A minibinder against Pseudomonas RNA 2',3'-cyclic phosphodiesterase

The starting design was a helical minibinder of 71 residues, set against an RNA 2',3'-cyclic phosphodiesterase from Pseudomonas. Every structure and binding effect described here was computed, not measured.

Target sequence: MNSPHLRLFFALPCPPQLAAQIATWRESLGIEGQPVMPADLHVTLAFLGQQPLDKLPLLERMAAGLQIARFHLQLDQLQQWHSGLLVLTPSQPPEALLHLQRELQRHLLAAGLPVDARPFRPHLTLLRRGHTSVVPAEPCFAWTAEEWGLLASEPRSVSSRYRLLQAWPLLRHSDS

Starting binder: MFLFLSEEEFEEFFDEAWKFLEERGSDDIDDPEEYVSEFVEKDVKNKKNYSDDELKQLERQLYISLMQYLL

Folding the sequences together gives this model.
């Protein structure tokens, strides 16, 4: 019998080559904790919680309708947040990223789906359960975001593992 | 946006929920749903005369907001 629900979120996946570079750099910091697997590195746009499978067509149609320009994202700040989260953040979030998230949130809310009402704080989680008294360094990890996606996360009984269900392109000028 | 809370009130509960999660340890950091339910029951229920529906809405919203950060 198939599970009727998936734990869903929208995100920007980190490109595999950059994810490997981030992971190598992270290991050089020597901070204990639970590292996010390189294949799981991403920037979360919206967490939806458990959703029935019959919501997938709505979410896919909604995402396909958003026309957002590509942007250059630079993760240049290392921060320690609550609960031992060690994250990378952009000091200058691209306007197109903020626009993508605002449009996504607006449509999710209109469809009666859960949204975080707090201001969007784009970040890439490096480690969970990390503890350090010093946050060194000026990281500089950047890419041109060319797509965004809908992902499902694994049950809690194993390490979090994300599966890309579908991706949508971000638009280049010449593709208009 | 919460219909029965100001942004400031929600932010205060959100910060308290993070502290609650930190004090309870790391075992469920990847999915704090039970900790959020416990926080609302123990630390929010007695602060004001909230209805059961309001407490459920807050619990759901805190969970969504925490997971936005934890993913």
């Amino acid at each position: 019998m198939n599970s009727p629900h998936l734990r869903l979120f929208f995100a920007l996946p980190c490109p595999p080559q950059l994810a490997a570079q981030i992971a190598t750099w992270r290991e050089s910091l020597g901070i204990e904790g639970q590292p996010v697997m390189p294949a799981d590195l991403h920037v979360t746009l919206a967490f939806l919680g458990q959703q029935p499978l019959d919501k997938l067509p709505l979410l896919e149609r909604m995402a396909a309708g958003l026309q957002i320009a590509r942007f250059h994202l630079q993760l240049d700040q290392l921060q320690q947040w609550h609960s031992g989260l060690l994250v990378l953040t952009p000091s200058q979030p691209p306007e197109a990223l903020l626009h993508l998230q605002r449009e996504l949130q607006r449509h999710l809310l209109a469809a009666g789906l859960p949204v975080d009402a707090r201001p969007f704080r784009p970040h890439l989680t490096l480690l969970r359960r990390g503890h350090t008294s010093v946050v060194p360094a000026e990281p500089c990890f950047a890419w041109t975001a060319e797509e965004w996606g809908l992902l499902a996360s694994e049950p809690r009984s194993v390490s979090s593992r994300y599966r890309l269900l579908q991706a949508w392109p971000l638009l280049r000028h010449s593709d208009s | 946006m919460f219909l029965f809370l100001s942004e400031e009130e929600f932010e205060e509960f959100f910060d308290e929920a993070w502290k609650f999660l930190e004090e309870r340890g790391s075992d469920d950091i990847d999915d704090p749903e039970e900790y959020v339910s416990e926080f609302v029951e123990k630390d929010v229920k007695n602060k004001k005369n909230y209805s059961d529906d309001e407490l459920k809405q807050l619990e759901r919203q805190l969970y969504i907001s925490l997971m936005q950060y934890l993913l």

The binder's first helix laid Phe10 and Phe14 against target Arg118, and Trp18 against target His82 and Leu85. In the loop that followed, Asp30 and Asp31 formed salt bridges with target Arg128 and Arg7. The third helix ran across target Phe47 and Pro114 to Asp116, and the chain ended with Leu71 among target Phe9, Thr44, Phe47 and Tyr162.

Round 1. I29V in the binder was expected to leave affinity for the target intact. Ile29 had rested on target Ser83, whereas the shorter valine found no lasting partner, suggesting that this contact contributed little. The starting design remained the baseline.

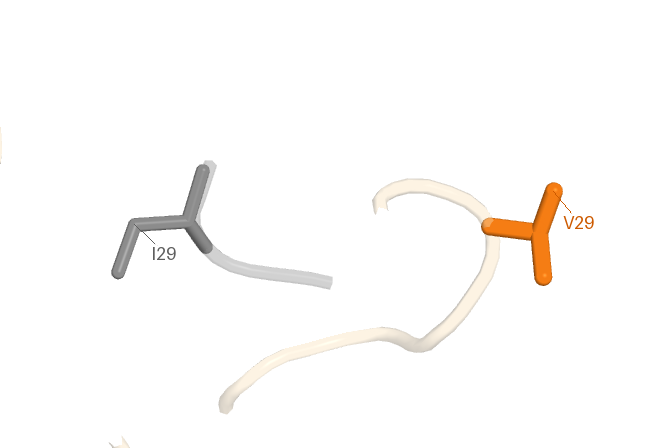
I29V, with the old side chain gray and the new one orange; target residues, blue in the close-ups, are too distant to appear here. In every panel, a dashed line is a polar contact in that particular model; the text goes by what most predictions agree on, which may be fewer bonds.

Round 2. For D27L, the computed result was tighter binding. Asp27 had made a backbone hydrogen bond to target Arg129, while leucine only grazed that area. Elsewhere, binder Phe14 gained packing on target His82 and Trp18 a hydrogen bond to the backbone of target Ser83, though the binder's tail lost contacts with target Leu85 and Thr125. The benefit may therefore have come indirectly, through the seating of the first helix. D27L entered the baseline.

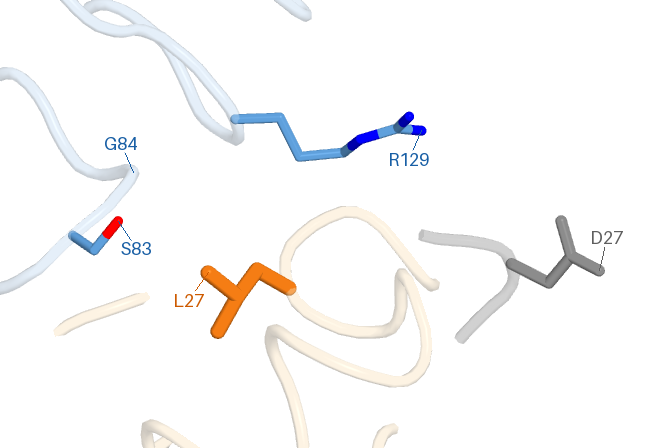
D27L beside target Ser83, Gly84 and Arg129.

Round 3. The I29L variant's predicted grip was no tighter or looser than before. Ile29 now only brushed target Arg161, and leucine made no persistent contact. As with valine, there seemed little to lose in this pose, and isoleucine stayed.

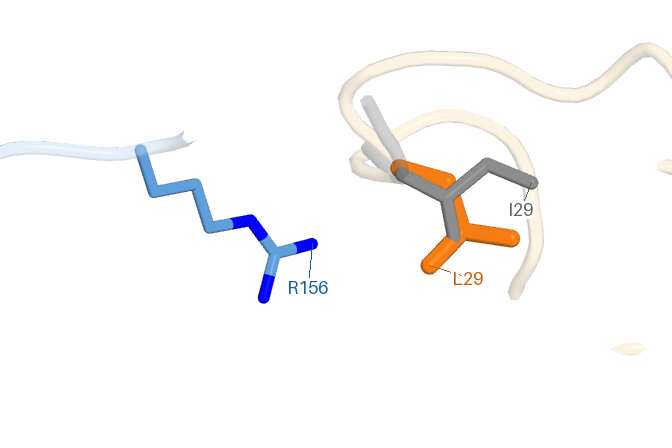
I29L near target Arg156.

Round 4. The modelled consequence of F14K was greatly weakened binding. Phe14 had packed on target His82 and Arg118; lysine held neither, and binder Tyr69 lost its hydrogen bond to target Arg121. A flat ring can lie against histidine and arginine, whereas a flexible cation probably offered poor packing and some repulsion. Phe14 was retained.

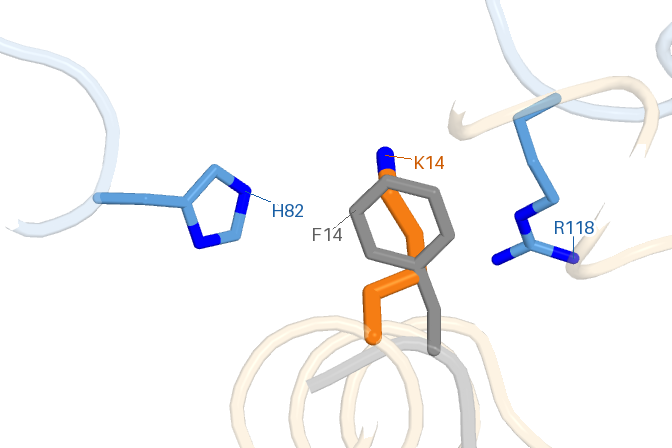
F14K with target His82 and Arg118.

Round 5. Engineered into the baseline, M1W, D28E, D30Y and Q61R were predicted to loosen binding. Binder Tyr30 packed on target Arg128 and Arg161 but gave up the aspartate's salt bridges to Arg156 and Arg161. Glu28 kept the bridge to target Arg129, Arg61 lost a hydrogen bond to the backbone of target Val115, and position 1 stayed disengaged. Lost charge pairing was a plausible cause, though not an isolated one. The set was dropped.

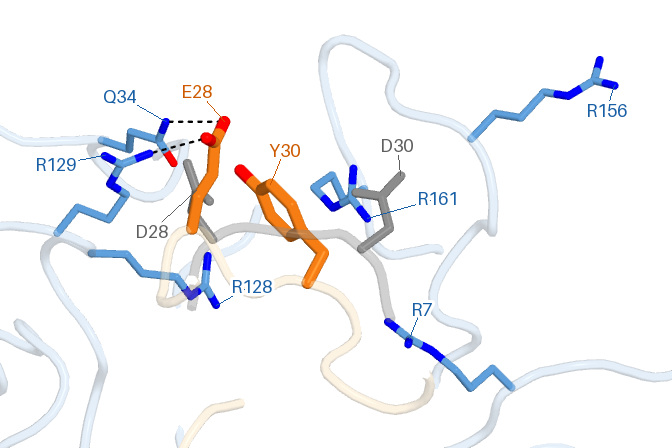
D30Y and D28E among target Arg7, Gln34, Arg128, Arg129, Arg156 and Arg161.

Round 6. F10V, D28E and Y63E in the binder were expected to lower affinity sharply. Val10 still touched target Arg118 and Glu28 still paired with target Arg129, but Glu63 scarcely reached target Phe47, where tyrosine had packed. Replacing aromatic rings with a small side chain and a charged one may have stripped away useful buried surface. None was kept.

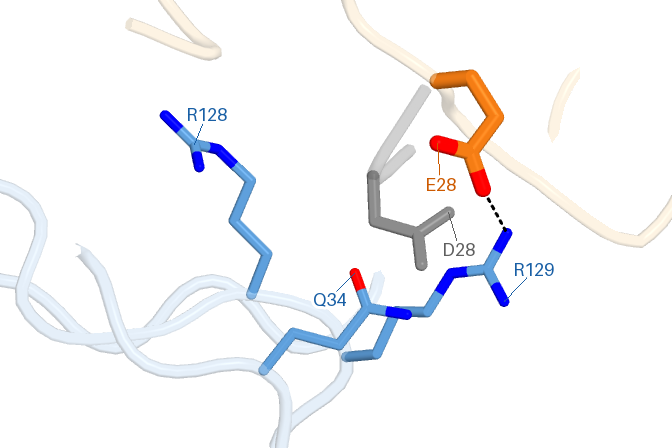
D28E with target Gln34, Arg128 and Arg129.

Round 7. Weaker binding was computed for D28H, D30Q and L71Y together. Binder Tyr71 preserved leucine's aromatic neighbours and added a hydrogen bond to target Ser153. His28 and Gln30 stayed in contact but could not keep the salt bridges to target Arg129, Arg156 and Arg161, and binder Trp18 lost its hold on target Ser83 and Leu85. These losses may have outweighed the new bonds. The baseline stood.

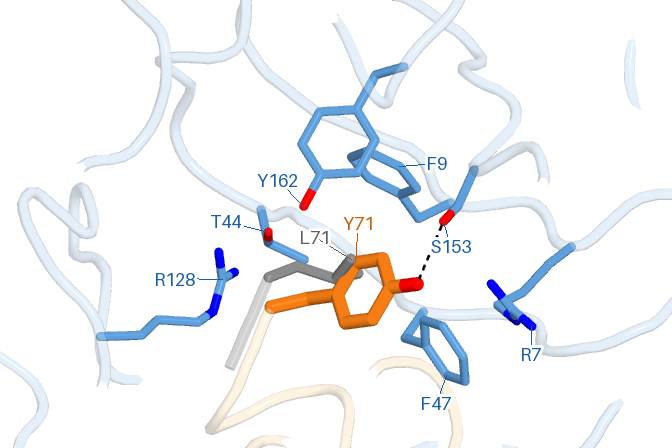
L71Y among target Phe9, Thr44, Phe47, Ser153 and Tyr162.

Round 8. With E7W, E22K, D28R and L71Q, the predicted grip was far looser than before. Binder Trp7 gained packing on target Ala117 and Arg118, and Gln71 hydrogen-bonded to target Ser153. However, Lys22 lost the hydrogen bond to target Ser83, and Arg28 lost the salt bridge to target Arg129. Turning acids into bases likely suited this arginine-rich surface poorly. All were discarded.

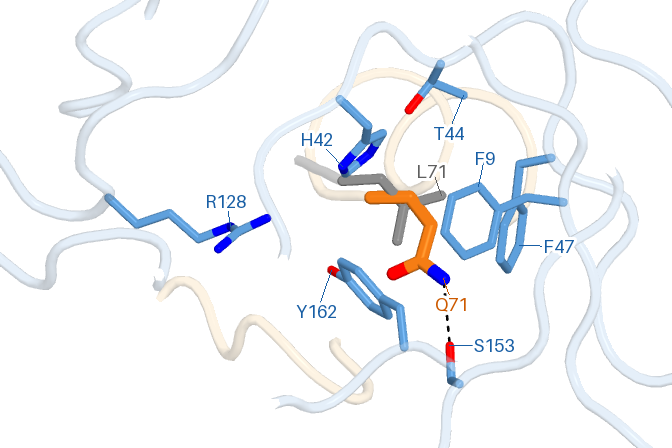
L71Q among target Phe9, His42, Phe47, Ser153 and Tyr162.

Round 9. The predicted consequence of R60Q, Q61N and Y69D was strengthened binding. Binder Tyr69 had hydrogen-bonded to target Arg118 and Arg121; aspartate formed salt bridges with both and added a hydrogen bond to His82, despite the like charge of target Asp116 nearby. Gln60 and Asn61 largely withdrew from target Pro114 and Val115, and binder Glu11 lost its bridge to Arg118. The new charge pairing was the likeliest explanation, although Y69D was never tested alone. All three joined the baseline.

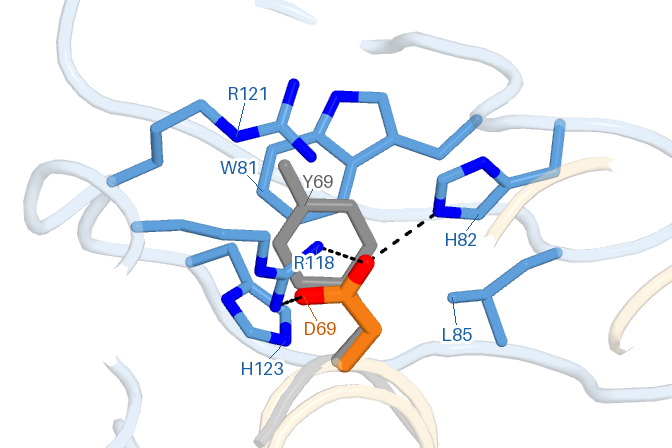
Y69D with target Trp81, His82, Arg118, Arg121 and His123.

Round 10. Introduced into this baseline, M67R was predicted to preserve binding. Like methionine, arginine packed on target Phe47. It also hydrogen-bonded to target Ser153 but brought positive charge near target Arg7, and these effects may have cancelled. Met67 stayed.

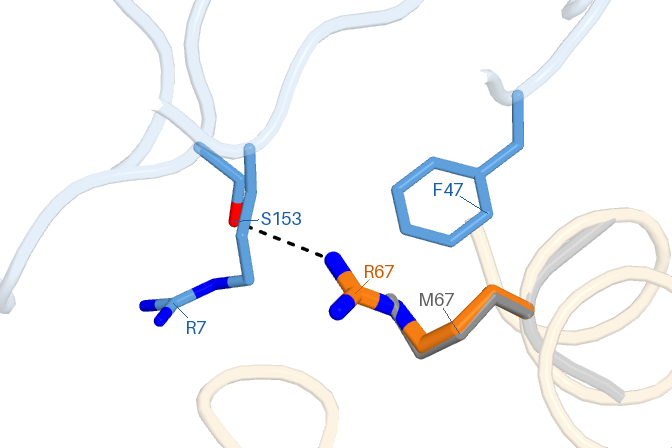
M67R with target Arg7, Phe47 and Ser153.

Round 11. E11Q, D31L, Y63W and L66V in the binder were expected to raise affinity. Trp63 extended tyrosine's packing from target Phe47 onto Gly49, and Leu31 made a backbone hydrogen bond to target Arg7, which aspartate had only skimmed. Positions 11 and 66 had no stable contacts before or after. Binder Asp28 also gained a salt bridge to target Arg128, so a better-placed loop may have contributed. The whole set was carried forward.

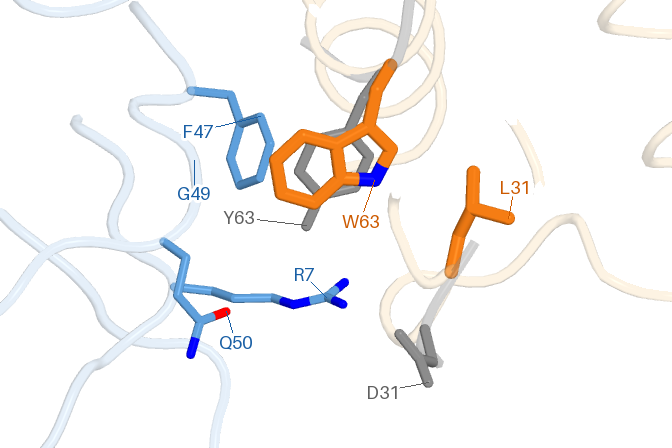
Y63W and D31L with target Arg7, Phe47, Gly49 and Gln50.

Round 12. Much weaker binding was computed for F10T, D28N and D30R. Binder Thr10 lost the ring's packing on target Arg118. Asp28 had by now been paired with target Arg128, Arg156 and Arg161, and neutral asparagine kept none of those bridges, while Arg30 placed a like charge beside Arg161. Both packing and electrostatics probably suffered. The baseline was unchanged.

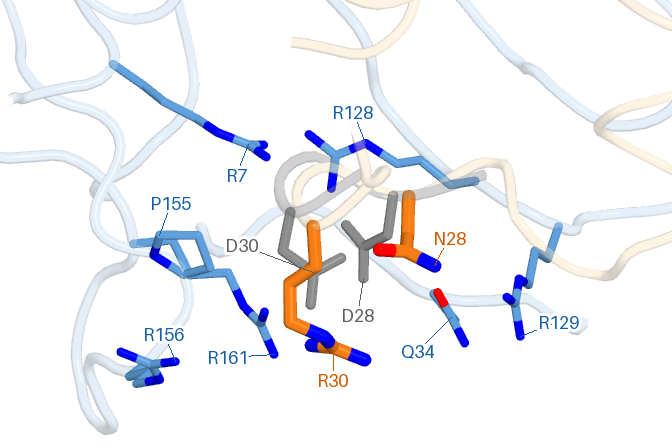
D28N and D30R near target Arg128, Arg129, Pro155, Arg156 and Arg161.

Round 13. The variant carrying F10L, F14R, E22N and S65L had a far looser predicted grip. Binder Leu10 fell away from target Arg118, and Leu65 lost serine's hydrogen bonds to target Asp116 and Arg118. Arg14 hydrogen-bonded to target His82 but sat near the positive charges of Arg118 and Arg121, while Asn22 kept the bond to target Ser83. Together with F14K, this suggested that cations suited position 14 badly. None was adopted.

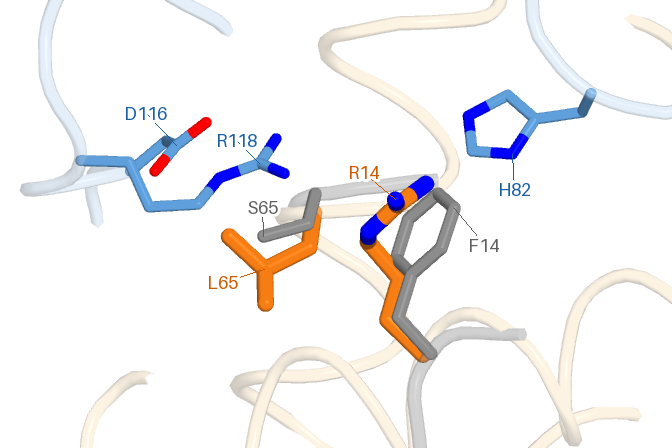
S65L and F14R with target His82, Asp116 and Arg118.

Round 14. The modelled consequence of I29M, D69N, L70I and L71R was severely weakened binding. Binder Met29 and Ile70 added packing on target Arg128, but Asn69 gave up the salt bridges to target Arg118 and Arg121. Arg71 hydrogen-bonded to target Ser153 and Tyr162 while crowding the charge of Arg7. Removing an acid and adding a base probably both cost something. The set was dropped.

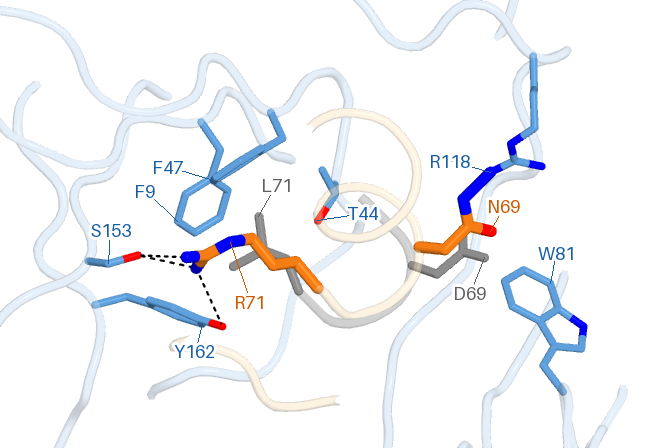
L71R and D69N with target Phe9, Phe47, Trp81, Arg118, Ser153 and Tyr162.

Round 15. Built into the baseline, D28E, D30T and D69E were predicted to loosen binding greatly. Binder Glu69 kept its salt bridges but lost contact with target Trp81 and Thr125. Glu28 lost all of the aspartate's bridges, and Thr30 gained a hydrogen bond to target Arg7. Both glutamates conserved charge, so side-chain length may also have mattered, although the loss of Asp30 confounded that reading. The aspartates stayed.

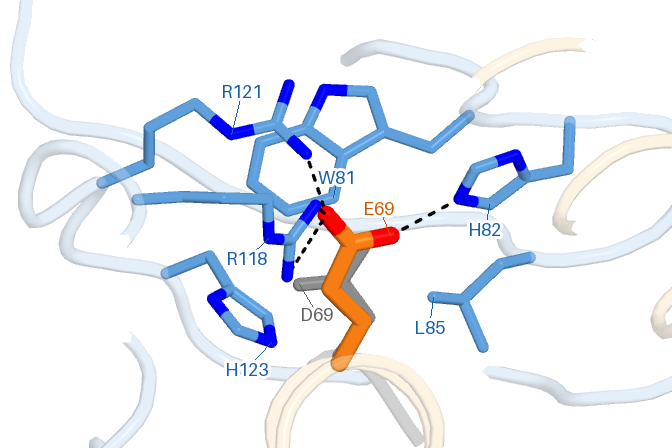
D69E with target Trp81, His82, Arg118, Arg121 and His123.

Round 16. D28P in the binder was expected to lower affinity. Proline only grazed target Arg129, and the bridges to Arg128, Arg156 and Arg161 disappeared, as did the backbone hydrogen bond from binder Ile29 to target Arg7. This single substitution supported a real role for Asp28, though proline may also have distorted the loop. It was not kept.

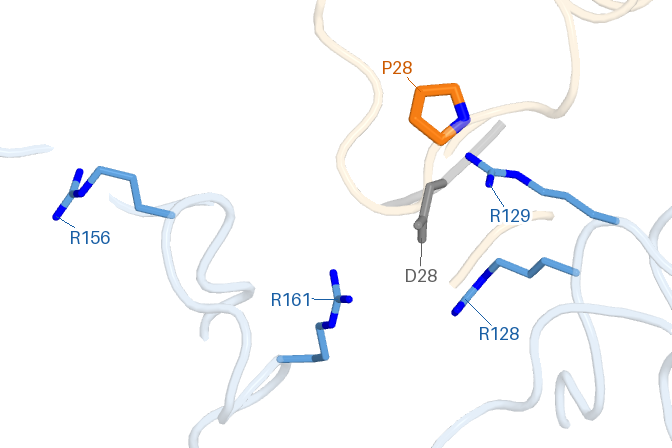
D28P with target Arg128, Arg129, Arg156 and Arg161.

Round 17. Essentially unaltered binding was computed for W63Y. Tyrosine kept the packing on target Phe47 but no longer reached Gly49. Binder Asp28 lost its bridges to target Arg128 and Arg161, while Asp30 picked up Arg161. Either ring seemed adequate, making tryptophan alone an unlikely source of the gain in round 11. Trp63 remained.

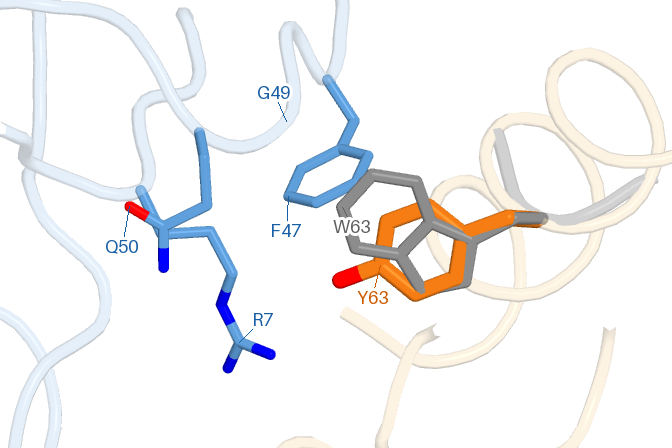
W63Y with target Arg7, Phe47, Gly49 and Gln50.

The best design overall was the baseline from round 11, carrying E11Q, D27L, D31L, R60Q, Q61N, Y63W, L66V and Y69D. It was predicted to bind far better than the start, with a confidently modelled interface.

Final binder: MFLFLSEEEFQEFFDEAWKFLEERGSLDIDLPEEYVSEFVEKDVKNKKNYSDDELKQLEQNLWISVMQDLL

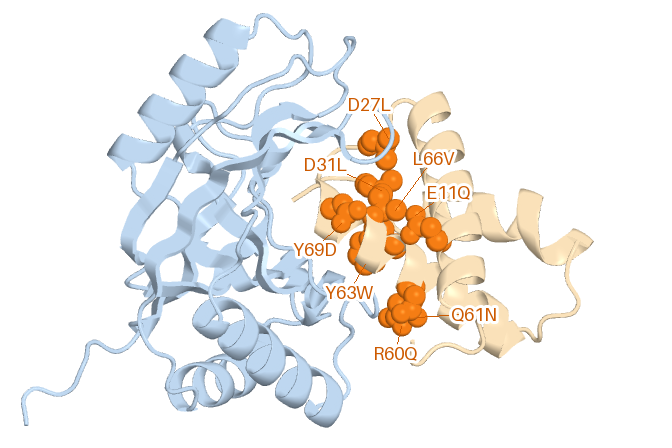
The final complex, with the target pale blue, the binder pale orange and side chains that differ from the start as orange spheres.

Against this target, the predictions favored short acids facing its arginine clusters: binder Asp28 toward Arg128, Arg156 and Arg161, and Asp69 toward Arg118 and Arg121. They also favored aromatic rings at binder positions 10, 14 and 18, along target Arg118, His82 and Leu85, and either tyrosine or tryptophan at 63, over target Phe47. The best model kept binder Ser65 hydrogen-bonded to target Asp116 and Arg118, and hydrophobic Ile64 and Leu71 against Phe47 and its neighbours. Leucine was preferred to aspartate at binder position 27, so acids did not help everywhere.

The predictions disfavored cations at binder position 14 and the loss of Asp28, each supported by a single substitution. Grouped substitutions argued more tentatively against removing the ring at 10, neutralizing or lengthening Asp69, and placing bases at 22, 28, 30 or 71.